# Side-chain swaps in a minibinder against ribosomal protein uL23

The target was the bacterial large ribosomal subunit protein uL23.

Target sequence: MNAADILIAPVVSEKSYAGLADRKYTFKVHQRAHKTQVRHAVEELFGVKVDSVNIVKVQAKPKRRGAFKGTRPGWKKAIVQLREGEKIEIFEGAQV

Starting binder sequence: SERRRETLEEILFLMMKFITKLRRVRLSREDRRELEALHEALKRASGAEAREYARRLRELLRRVRGLLSPEEAEDLRDIIERIEREIDEYERQ

The predicted pose of the binder on its target:
Amino acid sequence: MNAADILIAPVVSEKSYAGLADRKYTFKVHQRAHKTQVRHAVEELFGVKVDSVNIVKVQAKPKRRGAFKGTRPGWKKAIVQLREGEKIEIFEGAQV
Amino acid sequence: SERRRETLEEILFLMMKFITKLRRVRLSREDRRELEALHEALKRASGAEAREYARRLRELLRRVRGLLSPEEAEDLRDIIERIEREIDEYERQ
Repeated sequence: MNAADILIAPVVSEKSYAGLADRKYTFKVHQRAHKTQVRHAVEELFGVKVDSVNIVKVQAKPKRRGAFKGTRPGWKKAIVQLREGEKIEIFEGAQV
Repeated sequence: SERRRETLEEILFLMMKFITKLRRVRLSREDRRELEALHEALKRASGAEAREYARRLRELLRRVRGLLSPEEAEDLRDIIERIEREIDEYERQ
């Protein structure tokens, strides 16, 4: 599983936006991804150095019509903190 | 708007994934250079500029899709469709 497959999408919300000041970026990641894979994917894809990765499993809320018999778990996000002096330009510099 | 900015960020993110996946595809130097130039231009664009670069990106994607082998086209189908959907979303805003 290569770097392009590990990172699925950026997570852009008021909560994730607040973390940009601390060099924290949040991504939806492959369900089988672990910290080391995410670190390497971010470093390779964006050319930055990563300080830490925190993985958070997000369970989708069930609905009556959700036909998930435990075979379709939620999704995973990774909160990635970059080393001091690093940033990912597409999330910060494009609009400022 | 905030929604427009979010859509542009998604396009830029997907373009980086696409460029990475294209390392295994034989593209002309011209097409590769154009894709990378569009990525850099979109990082800095706003308003009408961003719309024009998004249009040129759509045209480039159509051209690249026509150059792929059946195996390459299947491998890249999802990422190309995602970028196209985000371009459509951007243009609606």

All structures were predicted, and each outcome came from comparing computed interfaces, not from measurement.

## 1. T20→Y

The first variant carried T20→Y in binder helix 1, and the predicted outcome was a large gain of affinity. Threonine had only grazed target A4 and L45, whereas tyrosine lay against target A3, A4, E44 and L45. The ring probably helped by spanning a patch between two target helices that the short side chain could not cover. This variant became the running best.

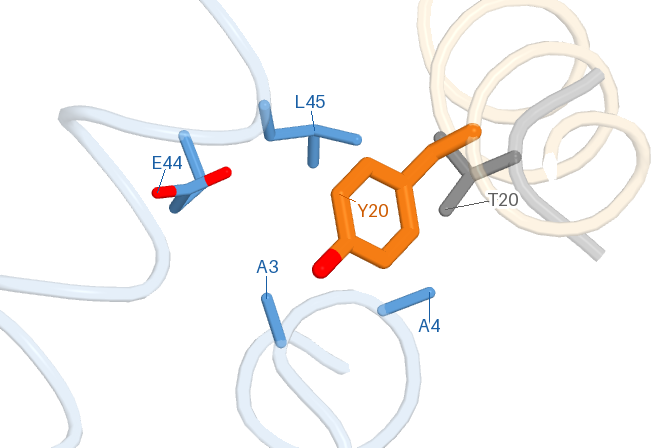
T20→Y beside target A3, A4, E44 and L45, with the old side chain gray, the new one orange and target residues blue. Only one of the repeated predictions is pictured each time, with dashes for its possible hydrogen bonds; the discussion ignores those that don't recur across predictions.

## 2. R5→Y + M16→F

After R5→Y + M16→F, both in helix 1, the predicted affinity was lower. Binder R5 had just brushed target A94, while Y5 rested on target Y17 and A94. Binder F16 kept methionine's contact with target F46 and added I90. Elsewhere, binder E9 gained packing against target F91, but binder K43 came off target I90. The added contacts did not explain the loss, and neither swap was tested alone or kept.

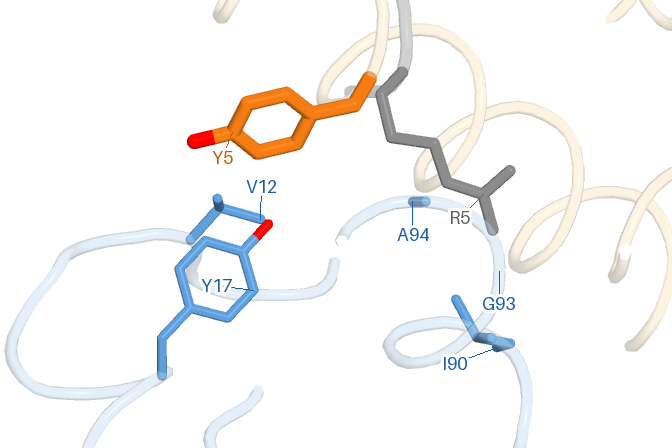
R5→Y with target V12, Y17, I90, G93 and A94.

## 3. Y20→V

Compared with the running best, the binder carrying Y20→V showed a large loss of predicted affinity. It could not be placed reliably on the target, so valine's contacts were unknown. Valine is hydrophobic but shaped like the original threonine, and was presumably too short to replace the ring across target A3, A4, E44 and L45. Tyrosine stayed.

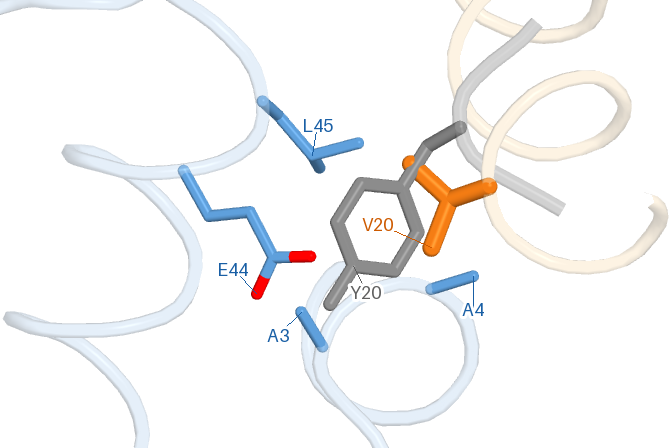
Y20→V with target A3, A4, E44 and L45.

## 4. E10→S

The E10→S variant was expected to bind about as well as the running best. This helix 1 glutamate had only skimmed A9 and P10 on a target strand, and serine made no lasting contact. There was apparently little to lose, and the swap was not adopted.

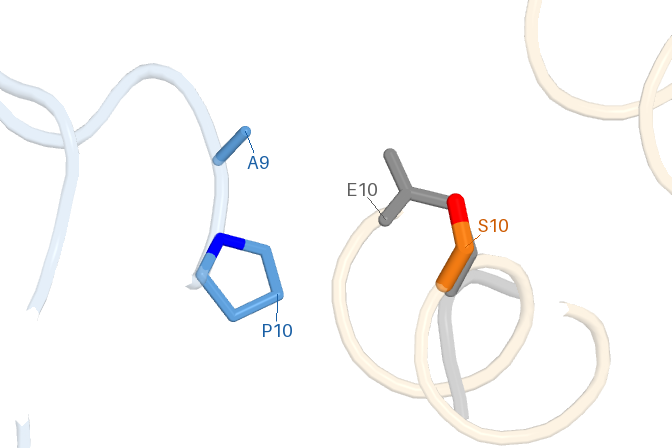
E10→S with target A9 and P10.

## 5. E9→Q + K21→M

The helix 1 pair E9→Q + K21→M amounted to a predicted upgrade to binding. Binder E9 had scarcely reached target I90, F91 and A94. Glutamine packed against target Y17, F91 and A94, and hydrogen-bonded to Y17 and the F91 backbone. Binder M21 kept lysine's packing against target A4 but gave up the salt bridge to D5, while binder L12 gained contact with target A94.

A neutral side chain at position 9 may have suited its largely nonpolar surroundings better, though the swaps were not separated. Both were carried forward.

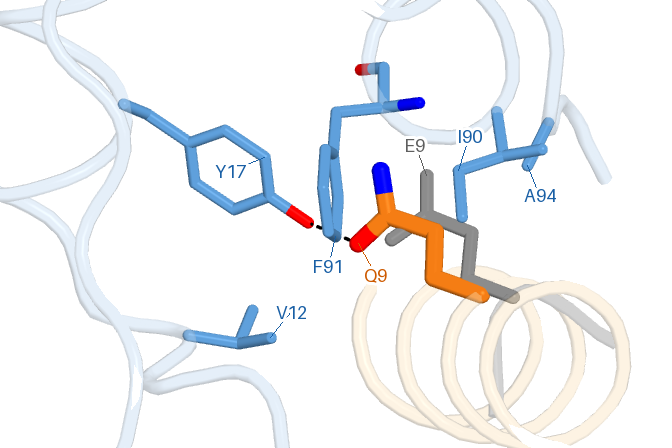
E9→Q with target V12, Y17, I90, F91 and A94.

## 6. S1→Y

With S1→Y, at the binder's N-terminal tip, the computed affinity was severely compromised. Serine had made glancing contact with target V96, and tyrosine found no stable partner. So small a change in contacts did not explain so large a loss. Serine was retained.

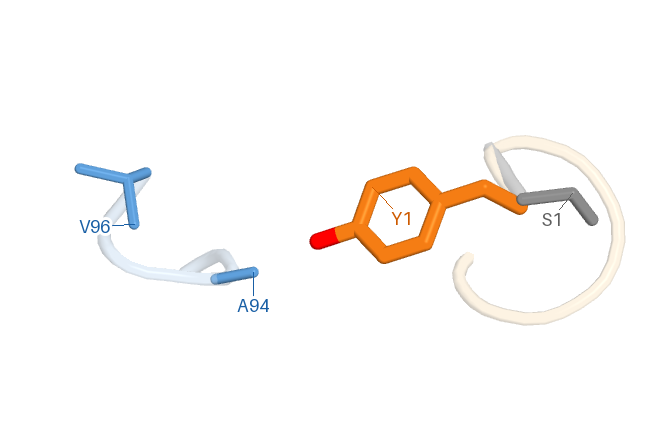
S1→Y with target A94 and V96.

## 7. L8→F + Y20→T

For L8→F + Y20→T in helix 1, the predicted outcome was a large loss of affinity. Binder L8 had rested on target A94, but phenylalanine held no consistent contact. In the running best, binder Y20 covered target N2, A3, A4, E44 and L45 and hydrogen-bonded to E44; threonine kept only L45. Binder Q9 also lost its bond to the target F91 backbone, and binder L12 left target A94. Thinner packing at both ends of the interface probably contributed, and the pair was dropped.

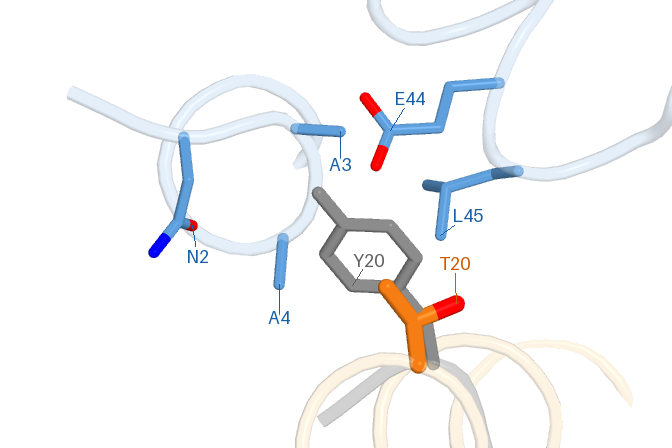
Y20→T with target N2, A3, A4, E44 and L45.

## 8. E2→R + K43→L

After E2→R + K43→L, in helices 1 and 2 respectively, the modelled affinity was higher. Binder E2 had no regular partner, whereas arginine formed a salt bridge with target E14. Binder L43 packed against target E89 and I90 as lysine had, without the salt bridge to E89. Binder L8 and L12 came off target A94, and binder Q9 lost its bond to the target F91 backbone.

The new charge pair, a more hydrophobic neighbor for target I90, or both may have outweighed those losses. The two swaps joined the running best.

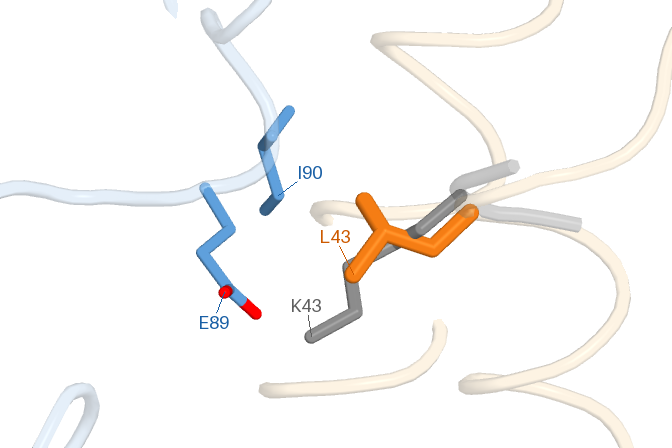
K43→L with target E89 and I90.

## 9. Q9→I

Relative to the running best, the binder carrying Q9→I showed a gain in predicted affinity. Glutamine had been hydrogen-bonding to target Y17 and the I90 backbone. Isoleucine instead nestled among target P10, V12, I90, F91 and A94. Binder R5 also gained packing against target Y17, as did binder M16 against target L45. This nonpolar pocket seemed to reward hydrophobic filling more than hydrogen bonds, and I9 was carried forward.

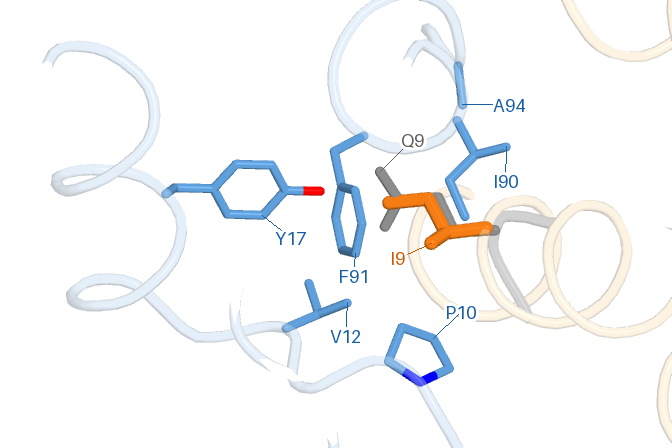
Q9→I with target P10, V12, Y17, I90, F91 and A94.

## 10. R4→L

The R4→L variant was predicted to bind about as tightly as the running best. Near the start of helix 1, arginine had no settled contact, and leucine only just reached target V96. Brushing the target's last residue probably buried too little surface to matter. The swap was not kept.

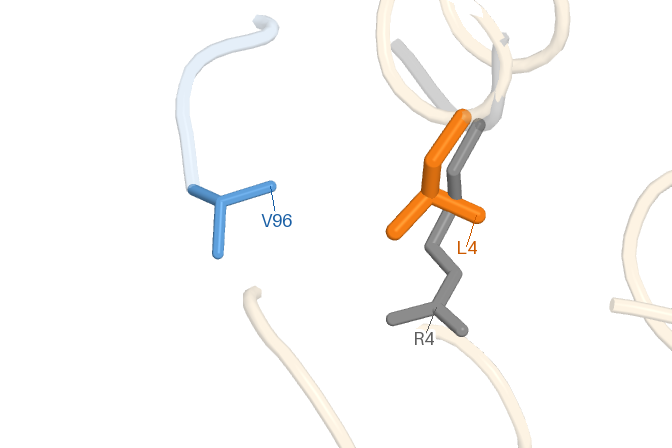
R4→L with target V96.

## 11. F13→P + K17→L

In the middle of helix 1, F13→P + K17→L was a steep downgrade to predicted binding, and no dependable bound arrangement emerged. Binder F13 had sat among target L7, I8, A9, P10, F27, F46 and I90. Binder K17 had leaned on target A4 and hydrogen-bonded to the backbone of A4 and L7.

Proline removed the aromatic ring and may have distorted the helix, while a leucine side chain cannot donate hydrogen bonds. Either could have caused the loss, and both were discarded.

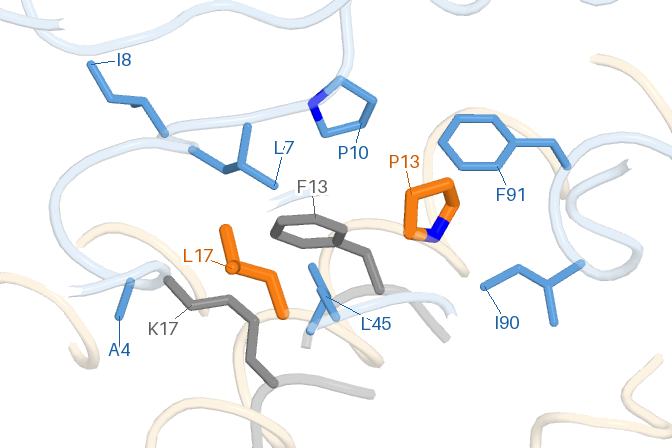
F13→P + K17→L with target A4, L7, I8, P10, L45, I90 and F91.

## 12. M21→F + H39→I

With M21→F + H39→I, the expected affinity was heavily compromised. Binder F21 lay against target A4, just as methionine had. In helix 2, H39 had lightly touched target I90, and isoleucine made no persistent contact. Binder M16 also lost target L45. These modest changes did not account for the size of the drop or single out either swap. The running best stood.

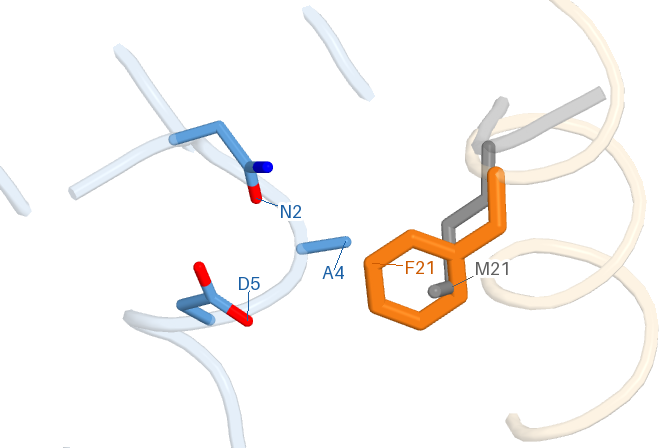
M21→F with target N2, A4 and D5.

## 13. Y20→T + M21→K

Y20→T + M21→K restored two starting residues, and the predicted outcome was a loss of affinity. Threonine merely grazed target A4 and L45, giving up tyrosine's broad packing and its hydrogen bond to target E44. Lysine stayed against target A4 and recovered the salt bridge to D5. That bridge apparently could not make up for the missing ring, so binder Y20 and M21 remained.

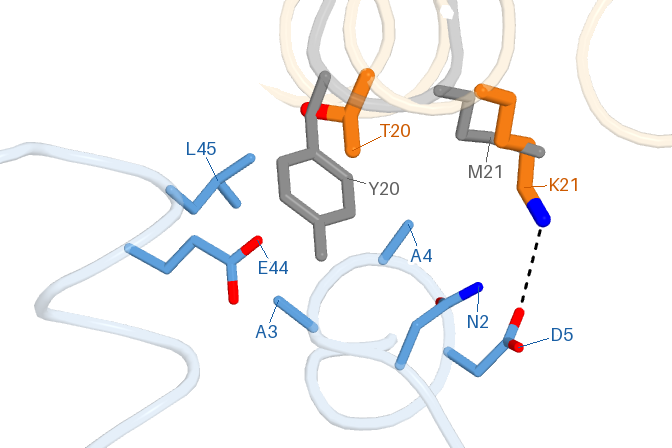
Y20→T + M21→K with target N2, A3, A4, D5, E44 and L45.

## 14. K17→G

After K17→G, the computed affinity was much lower. Lysine's hydrogen bonds to the backbone of target A4 and L7 disappeared, leaving glycine in faint contact with target A4 and L45. Binder L43 also lost target I90. The lysine probably served as a polar anchor, although glycine may also have loosened helix 1. The swap was rejected.

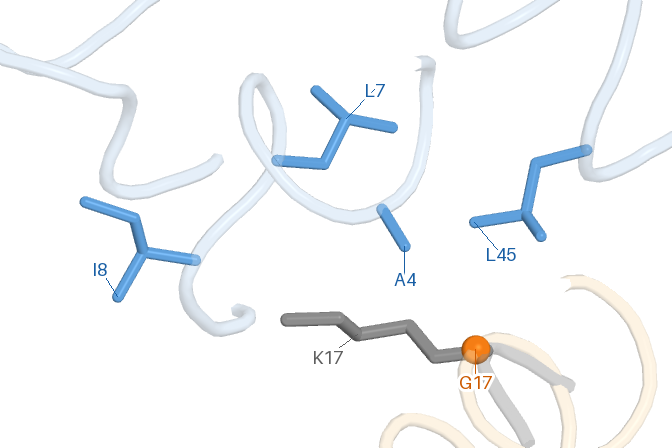
K17→G with target A4, L7, I8 and L45.

## 15. R5→I

Against the running best, the binder carrying R5→I showed essentially no change in predicted affinity. Arginine had packed against target Y17 and hydrogen-bonded to it, whereas isoleucine lay on A94 and V96 in the target's tail. One set of peripheral contacts seemed to substitute for the other, and arginine stayed.

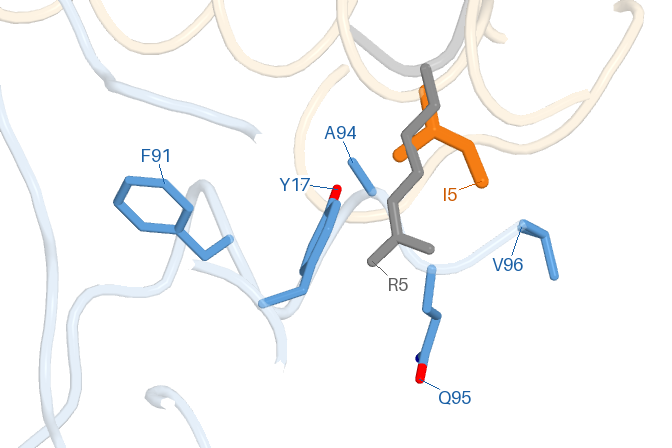
R5→I with target Y17, F91, A94, Q95 and V96.

## 16. L12→F

The L12→F variant was expected to bind far less tightly than the running best. Both side chains at this helix 1 position met target I90, but the neighboring binder F13 lost its own contact with I90. The bulkier ring may have crowded F13, though the contacts only partly explained so large a loss. Leucine was kept.

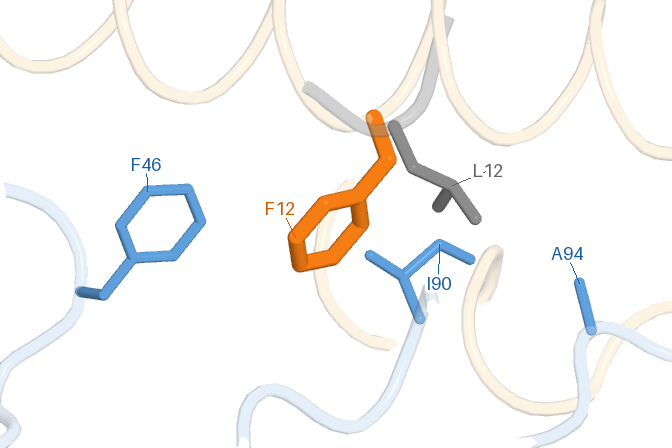
L12→F with target F46, I90 and A94.

## 17. Y20→S

Y20→S counted as a downgrade to modelled binding. Serine hardly reached target L45, and tyrosine's packing across target N2, A3, A4, E44 and L45 was gone, along with its hydrogen bond. Binder R23 picked up a salt bridge with target E44, apparently without compensating. As with threonine, a hydroxyl on a short side chain seemed no substitute for the ring, and tyrosine remained.

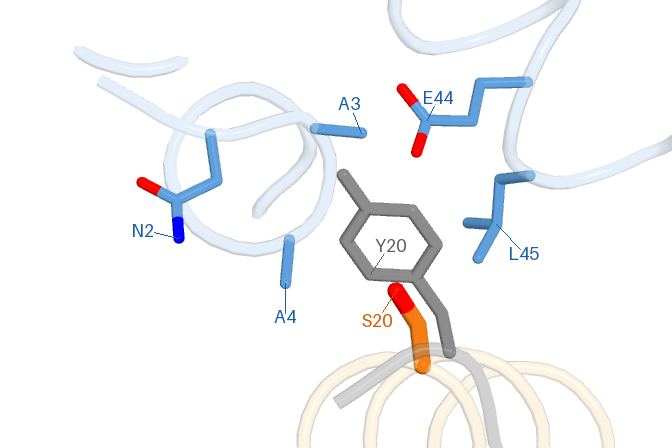
Y20→S with target N2, A3, A4, E44 and L45.

## 18. R24→H

With R24→H, the predicted affinity was essentially unaltered. Arginine, late in helix 1, had only brushed target N2, and histidine made no sustained contact. The position probably lay outside the working interface, and the swap was not taken up.

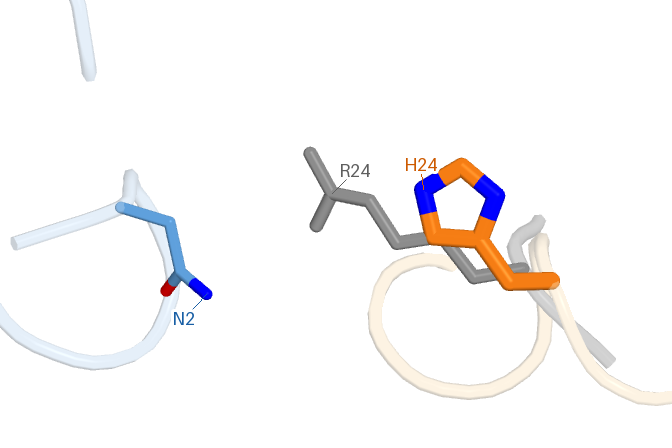
R24→H with target N2.

## The final design

The overall best was variant 9, which differed from the start by E2→R + E9→I + T20→Y + K21→M + K43→L. Its interface was modelled with confidence, and it was predicted to bind far better than the starting design.

Final binder sequence: SRRRRETLIEILFLMMKFIYMLRRVRLSREDRRELEALHEALLRASGAEAREYARRLRELLRRVRGLLSPEEAEDLRDIIERIEREIDEYERQ

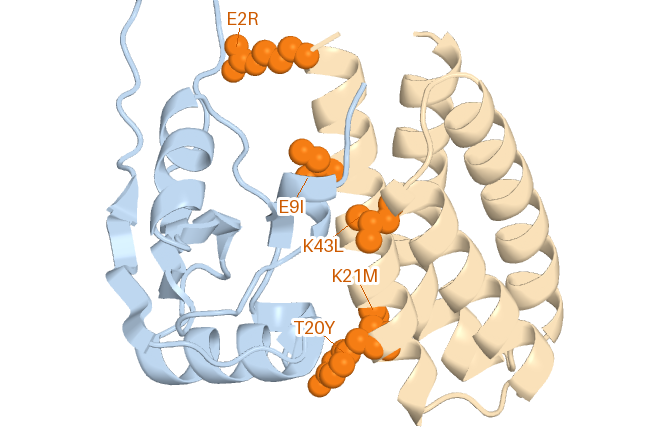
The final complex, with the target pale blue, the binder pale orange and side chains that differ from the start as orange spheres.

## What uL23 wanted from a binder

The predictions favored a largely hydrophobic face on binder helix 1. Position 9 did best with isoleucine in the pocket of target P10, V12, I90, F91 and A94. Position 20 favored tyrosine, reaching from the target's N-terminus to E44 and L45. Between them, binder F13 occupied the central nonpolar patch, flanked by L12 and M16, and binder K17 donated hydrogen bonds to the target backbone. The case for F13 and M16 rested mainly on their contacts, since neither was swapped alone. Binder R2, M21 and L43 each arrived in a favorable pair, so their individual worth remained uncertain.

The predictions argued against small side chains at binder position 20, glycine at 17, and proline at 13 combined with leucine at 17. Aromatic bulk was no general remedy: phenylalanine at 12 and tyrosine at 1 each cost much predicted affinity, and pairs placing phenylalanine at 8, 16 or 21 also fell behind. The single swaps tried at peripheral positions 4, 5, 10 and 24 made little difference.